Scientist: The target is the CDI immunity protein domain-containing protein from Pseudomonadota, and its sequence is MDFAITLENRLFPVQAFFNAMPARSFLEALKNVAKGIGAGFNDAVCEFPDELDEDEEKFTGVKFYIFNEELIVSNADFVMHLKDVCRLYTQTNPDDSARVKQALDDVISKLDVKQRA
The binder is a minibinder, and the starting design is MKLLAEIKIDDDDDSIAVPVAEDYDVYLYKGKVYVWNTKERSVIAALQKDGSIIIKDGNEPKEVTLKELKELGKKSENFEVAYEIIKEVKSQ

Folding the sequences together gives this model.
């Protein structure tokens, strides 16, 4: 699925990231997110605090870049949107349903620990 | 680009993809207009709040005038579509 929409907040950088992602990359990207590892597709980038170098400004949550826009969303908001993207992906890739569910559960576990820290 | 006649601009609302032509969507975000190529999966141009126009030129954004964008559109479908969209939005 090349496309994700949310109606709750101004989330263009988040929507652009998932829209830029090829469907064949989704499961691998989801597994990497469970390890705190982001991704980049064209000019859309998702970055986690775990990836910061020592000289980079620290942030909490999940950071998205697109064009000249930057947006940081909370871990809770990110998971809420990721669930919607997983649902859309599974609709067009039903054979991956069990793998997507497991990877999503791993992301939820990883990011909930991050929120408490 | 008559599809833009019903575009609502609201700084506080969600990004909404508006299909404007085959392979092109418009995203409204923070009072800005982003032109998206669905086949390339990337932003090709943006109209800023102050009326300035930014395009993707290689890896870096570049500011252009509407006239410059029109000239670029003679050699690029991306910029031809971006020109028509941005011209239409500015005429509103």
């Amino acid at each position: 699925m090349d496309f994700a929409i949310t109606l709750e907040n101004r989330l263009f950088p988040v929507q652009a990231f998932f829209n830029a992602m090829p469907a064949r990359s989704f499961l691998e990207a989801l597994k990497n997110v469970a390890k705190g590892i982001g991704a980049g597709f064209n000019d859309a980038v998702c970055e986690f605090p775990d990836e910061l170098d020592e000289d980079e400004e620290k942030f909490t949550g999940v950071k998205f870049y697109i064009f000249n826009e930057e947006l940081i969303v909370s871990n809770a908001d990110f998971v809420m949107h990721l669930k919607d993207v997983c649902r859309l992906y599974t609709q067009t890739n039903p054979d991956d349903s069990a793998r997507v569910k497991q990877a999503l559960d791993d992301v939820i576990s990883k990011l909930d620990v991050k929120q408490r820290a | 680009m008559k599809l833009l006649a019903e575009i609502k601009i609201d700084d506080d609302d969600d990004s909404i993809a508006v299909p404007v032509a085959e392979d092109y969507d418009v995203y409204l975000y923070k009072g800005k207009v982003y032109v998206w190529n669905t086949k390339e999966r990337s932003v090709i141009a943006a109209l800023q709040k102050d009326g300035s126009i930014i395009i993707k030129d290689g890896n870096e954004p570049k500011e252009v005038t509407l006239k410059e964008l029109k000239e670029l559109g003679k050699k690029s479908e991306n910029f031809e579509v971006a020109y028509e969209i941005i011209k239409e939005v500015k005429s509103q």

Colleague: A structure prediction model produces every structure and binding outcome we discuss; none of it is measured.

Scientist: Give me a call on Y27F/R41A, with Y27 in the binder's strand 2 and R41 in its strand 4: keep, cut, or indifferent?

Colleague: Cut; predicted binding worsens. In the starting design, binder Y27 packs on F12 and H-bonds to N19, both on a target helix. Binder R41 forms a salt bridge with target D2, packs on A20 and P22, and H-bonds through its backbone to N42. The variant has no reliable modelled placement, so its new contacts can't be read. Both swaps remove polar groups that the target appears to use, but the pair doesn't say which loss matters more.

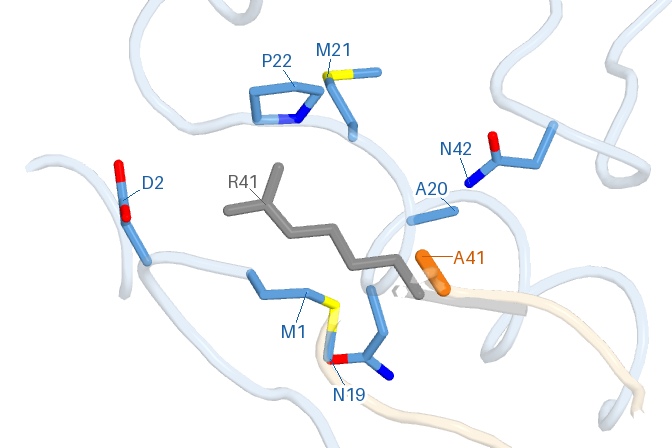
Close-up of R41A, with the old side chain in gray, the new one in orange and the target's residues in blue, among them D2, A20, P22 and N42. Each close-up shows one of several predicted models, with close polar atoms joined by dashes; the text counts only contacts that most of the models share.

Scientist: Claim: the Y27F variant, without the R41 swap, and the best design so far bind the target about equally. True or false?

Colleague: False; the variant is predicted to bind worse. F27 still packs on target F12, but the H-bond to N19 is gone. Binder S15 also loses a backbone H-bond to Q15, while R41 gains packing on N19. The two side chains differ only by a hydroxyl, so I infer that an aromatic ring alone isn't enough here.

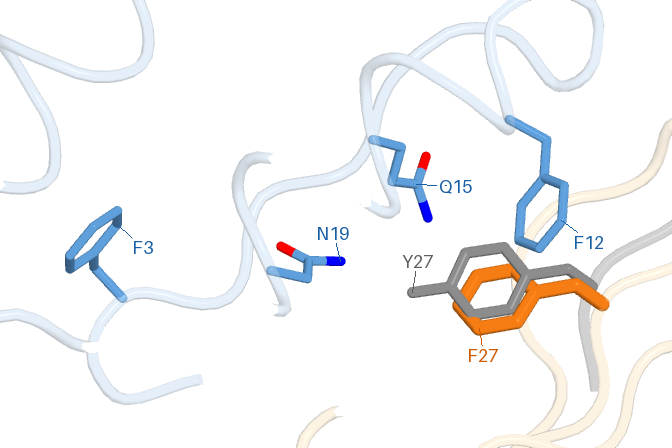
Close-up of Y27F, with target residues F3, F12, Q15 and N19.

Scientist: R41 again, this time alone. How does R41H look for binding?

Colleague: Poor; predicted binding deteriorates sharply. The arginine's salt bridge with D2 and its packing on A20 and P22 are what's at stake, and the model gives no trustworthy pose with H41. Histidine is shorter and less reliably charged, which probably makes it a weak stand-in. The starting design remains the best design so far.

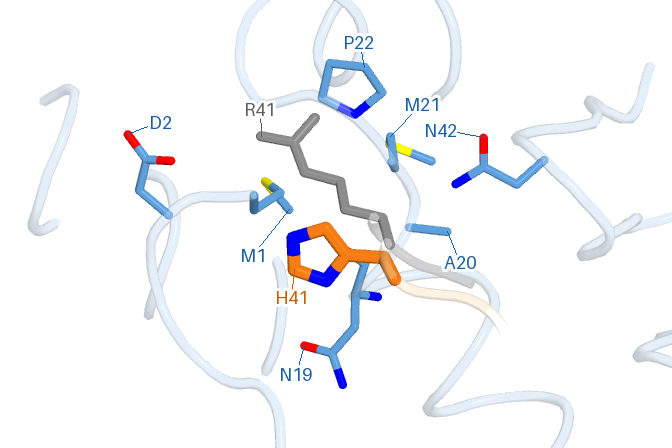
Close-up of R41H, with target residues including D2, A20, P22 and N42.

Scientist: Give me a call on A17P, in a binder loop: keep, cut, or indifferent?

Colleague: Keep; predicted binding improves. A17 has no steady contact with the target, and P17 only grazes T6, L7, N9 and Q15. The clearer changes are next door: D13 gains a backbone-to-backbone H-bond with target N9, and S15 gains an H-bond to N9 while losing its backbone bond to Q15. D14 also ends up near E8, an unhelpful pairing of like charges. Proline restricts a loop's flexibility, which may favor this arrangement. A17P is carried forward.

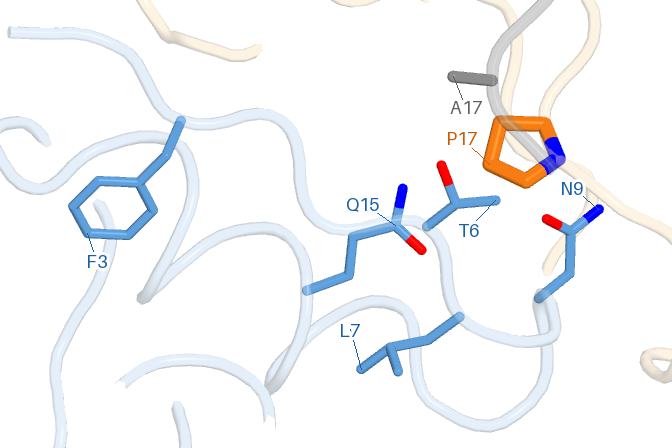
Close-up of A17P, with target residues T6, L7, N9 and Q15 among those drawn.

Scientist: Claim: the Y34N variant, changed in strand 3, and the best design so far bind about equally. True or false?

Colleague: False; the variant is predicted to bind far worse. Y34 packs on target F12, F67 and E69, and H-bonds to N68 and E69. With N34 the model finds no dependable pose. Asparagine is polar but small and has no ring, so it probably can't replace that combination of packing and H-bonding.

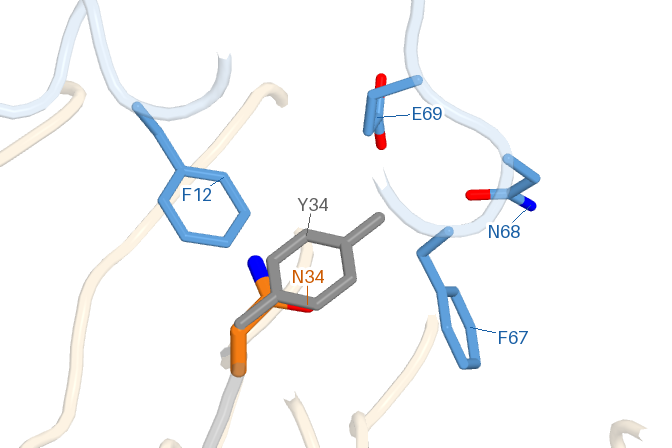
Close-up of Y34N, laid onto the earlier design's pose, with target residues F12, F67, N68 and E69.

Scientist: How does A46S/P61R look for binding? Position 46 is in strand 4 and position 61 in strand 6.

Colleague: Promising: predicted binding improves by a large margin. S46 packs on target F67, just as A46 does. P61 has no steady contact, whereas the R61 side chain packs on F67 and H-bonds to its backbone. I16 also gains a backbone H-bond to N9. Some contacts go: D13's bond with N9, Y27's H-bond to Q15 and K30's salt bridge with E69. The new arginine contacts are a plausible reason for the gain, but the swaps arrive together, so neither can claim it. Both are carried forward with A17P.

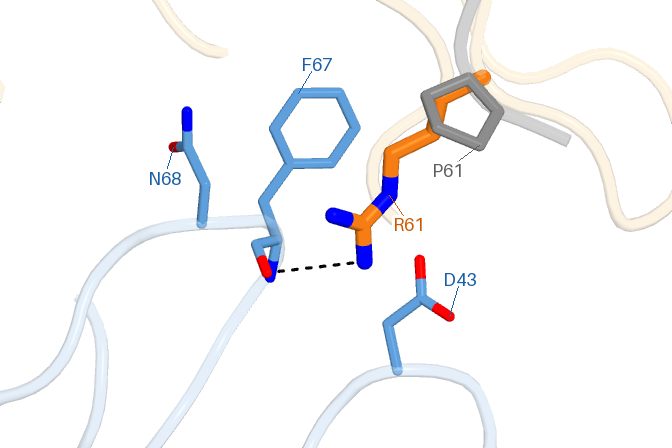
Close-up of P61R, with target residues D43, F67 and N68.

Scientist: Give me a call on Y29N, in strand 2: keep, cut, or indifferent?

Colleague: Cut; predicted binding worsens sharply. Y29 packs on R10, F12, P13 and E69 of the target. N29 keeps F12 and E69 and H-bonds to the backbone of N9, but loses R10 and P13. S15 also loses its H-bonds to N9, while V43 gains packing on F12. The likely problem is the lost aromatic surface, which one new H-bond doesn't offset.

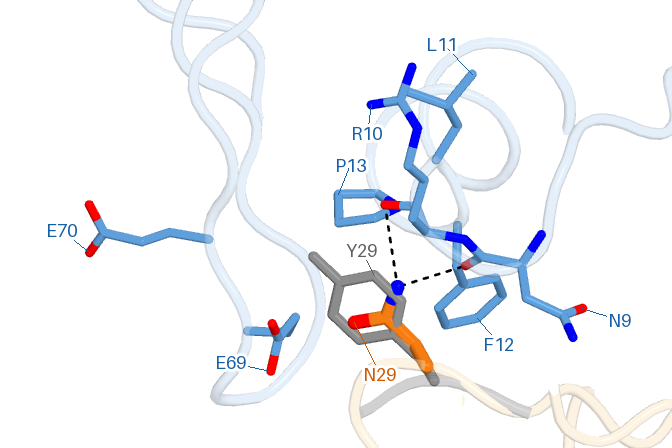
Close-up of Y29N, with target residues including N9, R10, F12, P13 and E69.

Scientist: Claim: the I9K/D25N variant and the best design so far bind about equally. I9 is in a loop and D25 in strand 2. True or false?

Colleague: True, about equally, by prediction. Neither position has a steady target contact before or after, so changing their charge seems to matter little. S46 no longer packs on F67, yet the ranking hardly moves.

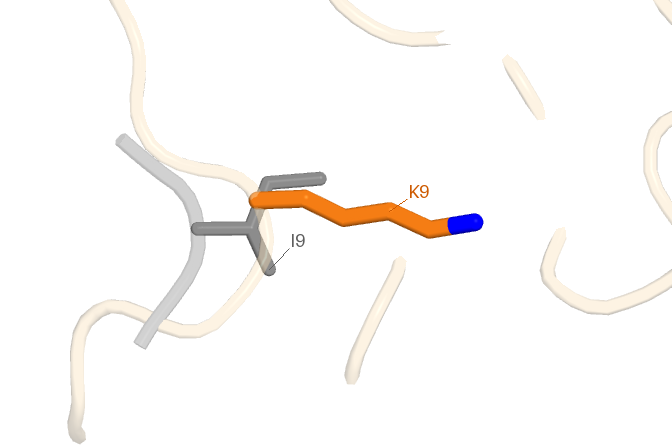
Close-up of I9K, with no target residue close enough to be drawn.

Scientist: Two swaps could cancel each other. How does I9K look for binding by itself?

Colleague: Unremarkable, with predicted binding unchanged. K9 still has no steady target contact. D13 gains a backbone-to-backbone H-bond with R10, and S46 again loses its packing on F67. The surface at position 9 apparently tolerates either a greasy or a charged side chain.

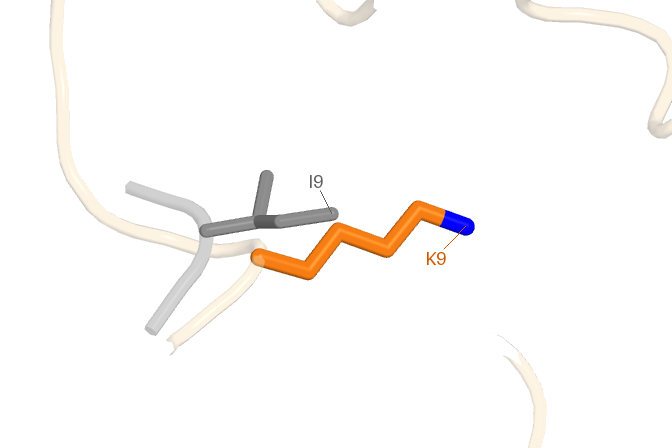
Close-up of I9K as a single swap, with no target residue close enough to be drawn.

Scientist: Give me a call on P17G/L28Y, pairing the loop position with one in strand 2: keep, cut, or indifferent?

Colleague: Cut; predicted binding worsens. P17 now packs on target Q15, and G17 has no steady contact. Position 28 keeps its backbone H-bond to N9 with either side chain. Nearby, S15 and I16 each lose an H-bond to N9, and D14 moves away from E8. Glycine's extra flexibility may loosen the loop, but L28Y can't be cleared on this evidence.

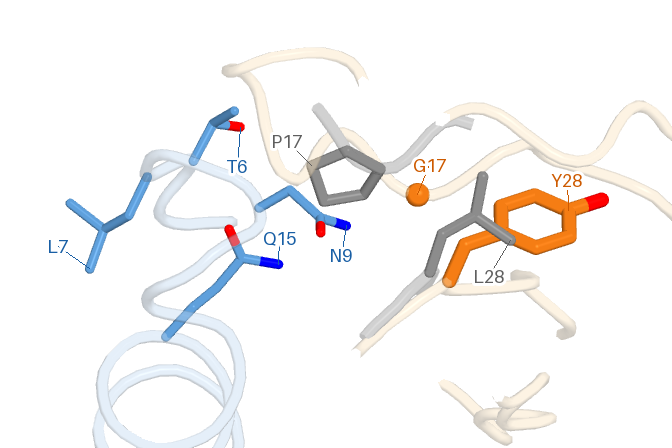
Close-up of P17G/L28Y, with target residues T6, L7, N9 and Q15.

Scientist: Claim: the D14A/Y27F variant and the best design so far bind about equally. True or false?

Colleague: False; the variant is predicted to bind worse. D14 sits close to target E8, so A14 removes a like-charge pairing, but that doesn't rescue the variant. F27 keeps F12 and loses the packing on Q15 that Y27 has in this design. S15's H-bonds to N9 and I16's packing on T6 also disappear. Y27F alone is also predicted to hurt in the starting design, so it may contribute here, though D14A's share is unknown.

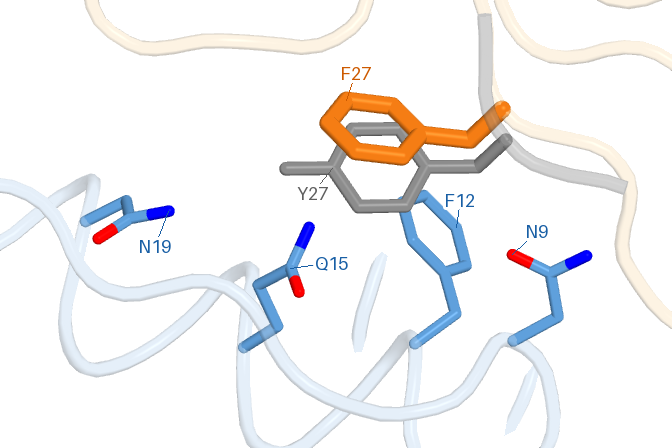
Close-up of Y27F, with target residues N9, F12, Q15 and N19.

Scientist: How does Y27L/Y29F look for binding? Those are two tyrosines in strand 2.

Colleague: Poor; predicted binding deteriorates sharply. L27 still packs on F12 but not on Q15. F29 keeps all of Y29's listed neighbors: R10, F12, P13 and E69. S15 loses its H-bonds to N9, while K30 gains a salt bridge with E69. Both swaps remove a hydroxyl, and Y27L removes a ring too. That may be the cost, but the pair doesn't apportion it.

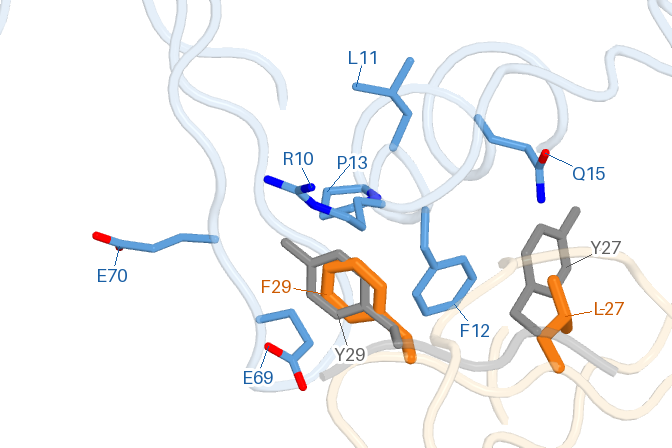
Close-up of Y29F/Y27L, with target residues including R10, F12, P13, Q15 and E69.

Scientist: Give me a call on L28Q/E40S, in strand 2 and a loop: keep, cut, or indifferent?

Colleague: Indifferent; predicted binding is flat. L28 offers a backbone H-bond to N9, while Q28 only brushes that residue. Position 40 H-bonds to target N42 through its backbone both before and after. That contact doesn't depend directly on the side chain, which may be why E40S is tolerated.

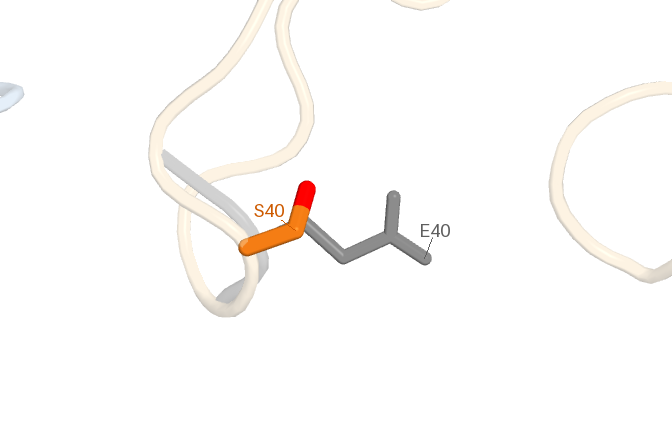
Close-up of E40S, with no target residue close enough to be drawn.

Scientist: Claim: the D25N variant, now without I9K, and the best design so far bind about equally. True or false?

Colleague: True, about equally, as modelled. Position 25 has no steady target contact with either side chain, so losing its charge appears harmless. Elsewhere, R61 gains an H-bond to N68 as Y34 loses one, and I16 loses its packing on T6.

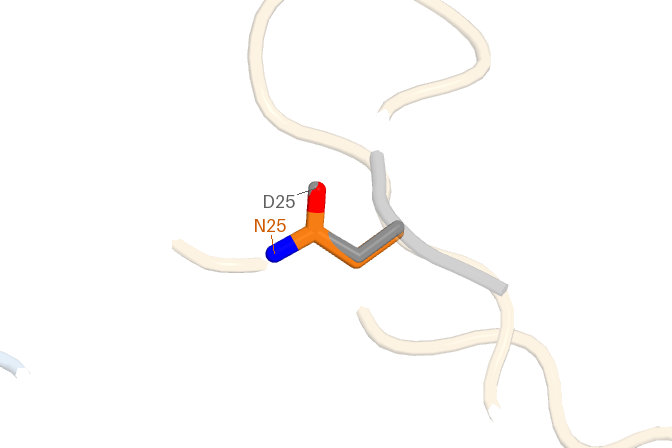
Close-up of D25N, with no target residue close enough to be drawn.

Scientist: How does N59E look for binding? That one is in a loop.

Colleague: Unremarkable, with predicted binding unchanged. Neither N59 nor E59 has a steady target contact, so the added negative charge probably sits too far away to matter. S46 loses its packing on F67 here as well, again without a visible penalty.

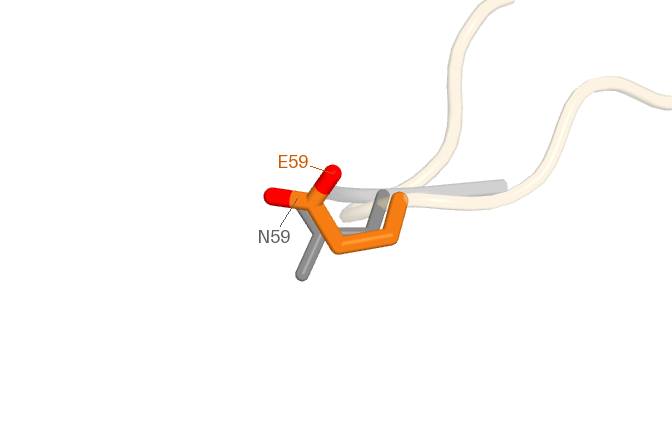
Close-up of N59E, with no target residue close enough to be drawn.

Scientist: Give me a call on D14R/V43L, in a loop and strand 4: keep, cut, or indifferent?

Colleague: Cut; predicted binding worsens sharply. R14 replaces the like-charge approach to E8 with a glancing contact on N9. L43 keeps V43's packing on I66 and F67 and adds F12. Against that, S15 and I16 lose backbone H-bonds to N9, and I16 loses T6. The direct contacts don't explain so large a drop, and the pair doesn't show which swap is responsible.

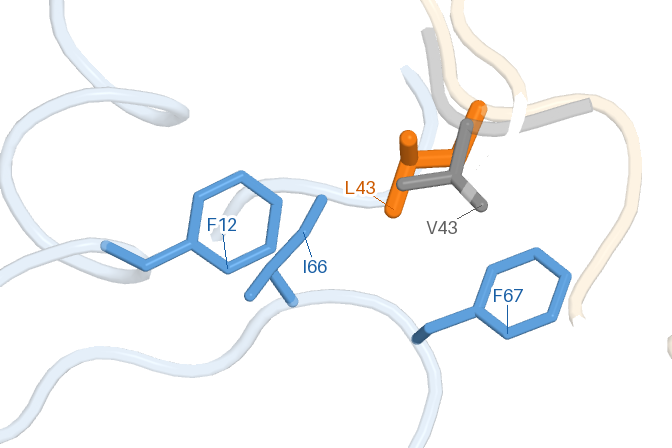
Close-up of V43L, with target residues F12, I66 and F67.

Scientist: Claim: the K56S variant, changed in strand 5, and the best design so far bind about equally. True or false?

Colleague: False; the variant is predicted to bind worse. K56 packs on target D43 and forms a salt bridge with it. S56 merely skims F67, and I16 loses its backbone H-bond to N9. Serine is short and uncharged, so losing the attraction to D43 is the likely reason.

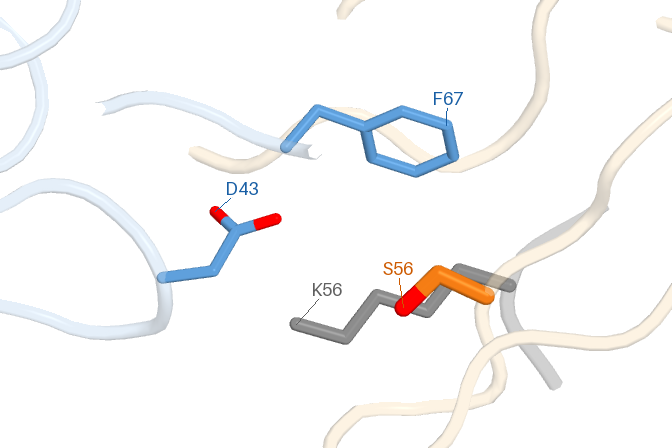
Close-up of K56S, with target residues D43 and F67.

Scientist: So which design comes out on top?

Colleague: The one carrying A17P, A46S and P61R, predicted to bind far better than the starting design. Its sequence is MKLLAEIKIDDDDDSIPVPVAEDYDVYLYKGKVYVWNTKERSVIASLQKDGSIIIKDGNERKEVTLKELKELGKKSENFEVAYEIIKEVKSQ

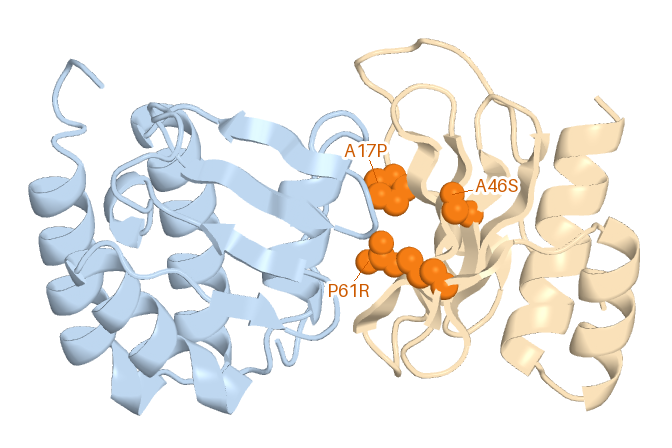
The whole final complex, with the target in pale blue, the binder in pale orange and the side chains that differ from the start as orange spheres.

Scientist: What does this target want from a binder, then?

Colleague: The predictions favor tyrosines at 27, 29 and 34, around target F12 and E69. At 27, phenylalanine keeps the ring and still ranks worse, so the hydroxyl seems to count. Asparagine is strongly disfavored at 29 and 34; phenylalanine at 29 is unresolved, because it appears only alongside Y27L.

They also favor long, positively charged side chains at two places: arginine at 41, near the target's first residues and A20, and lysine at 56, facing D43. Histidine at 41 and serine at 56 both rank worse. Arginine at 61 looks useful against F67, though its gain comes jointly with A46S.

In the loop near N9, proline at 17 is favored over alanine; glycine there looks risky, but is tried only with L28Y. Near E8, a negative charge at 14 looks awkward on paper, yet neither variant that removes it does better, and both carry a second swap.

Positions 9, 25 and 59 lie away from the target and tolerate the swaps tried, so they offer little predicted gain. What to avoid is trimming the tyrosines or the basic side chains that touch the target. W36 and K32 also make modelled contacts, with the A16–A20 helix stretch and with E69, but no variant tests them.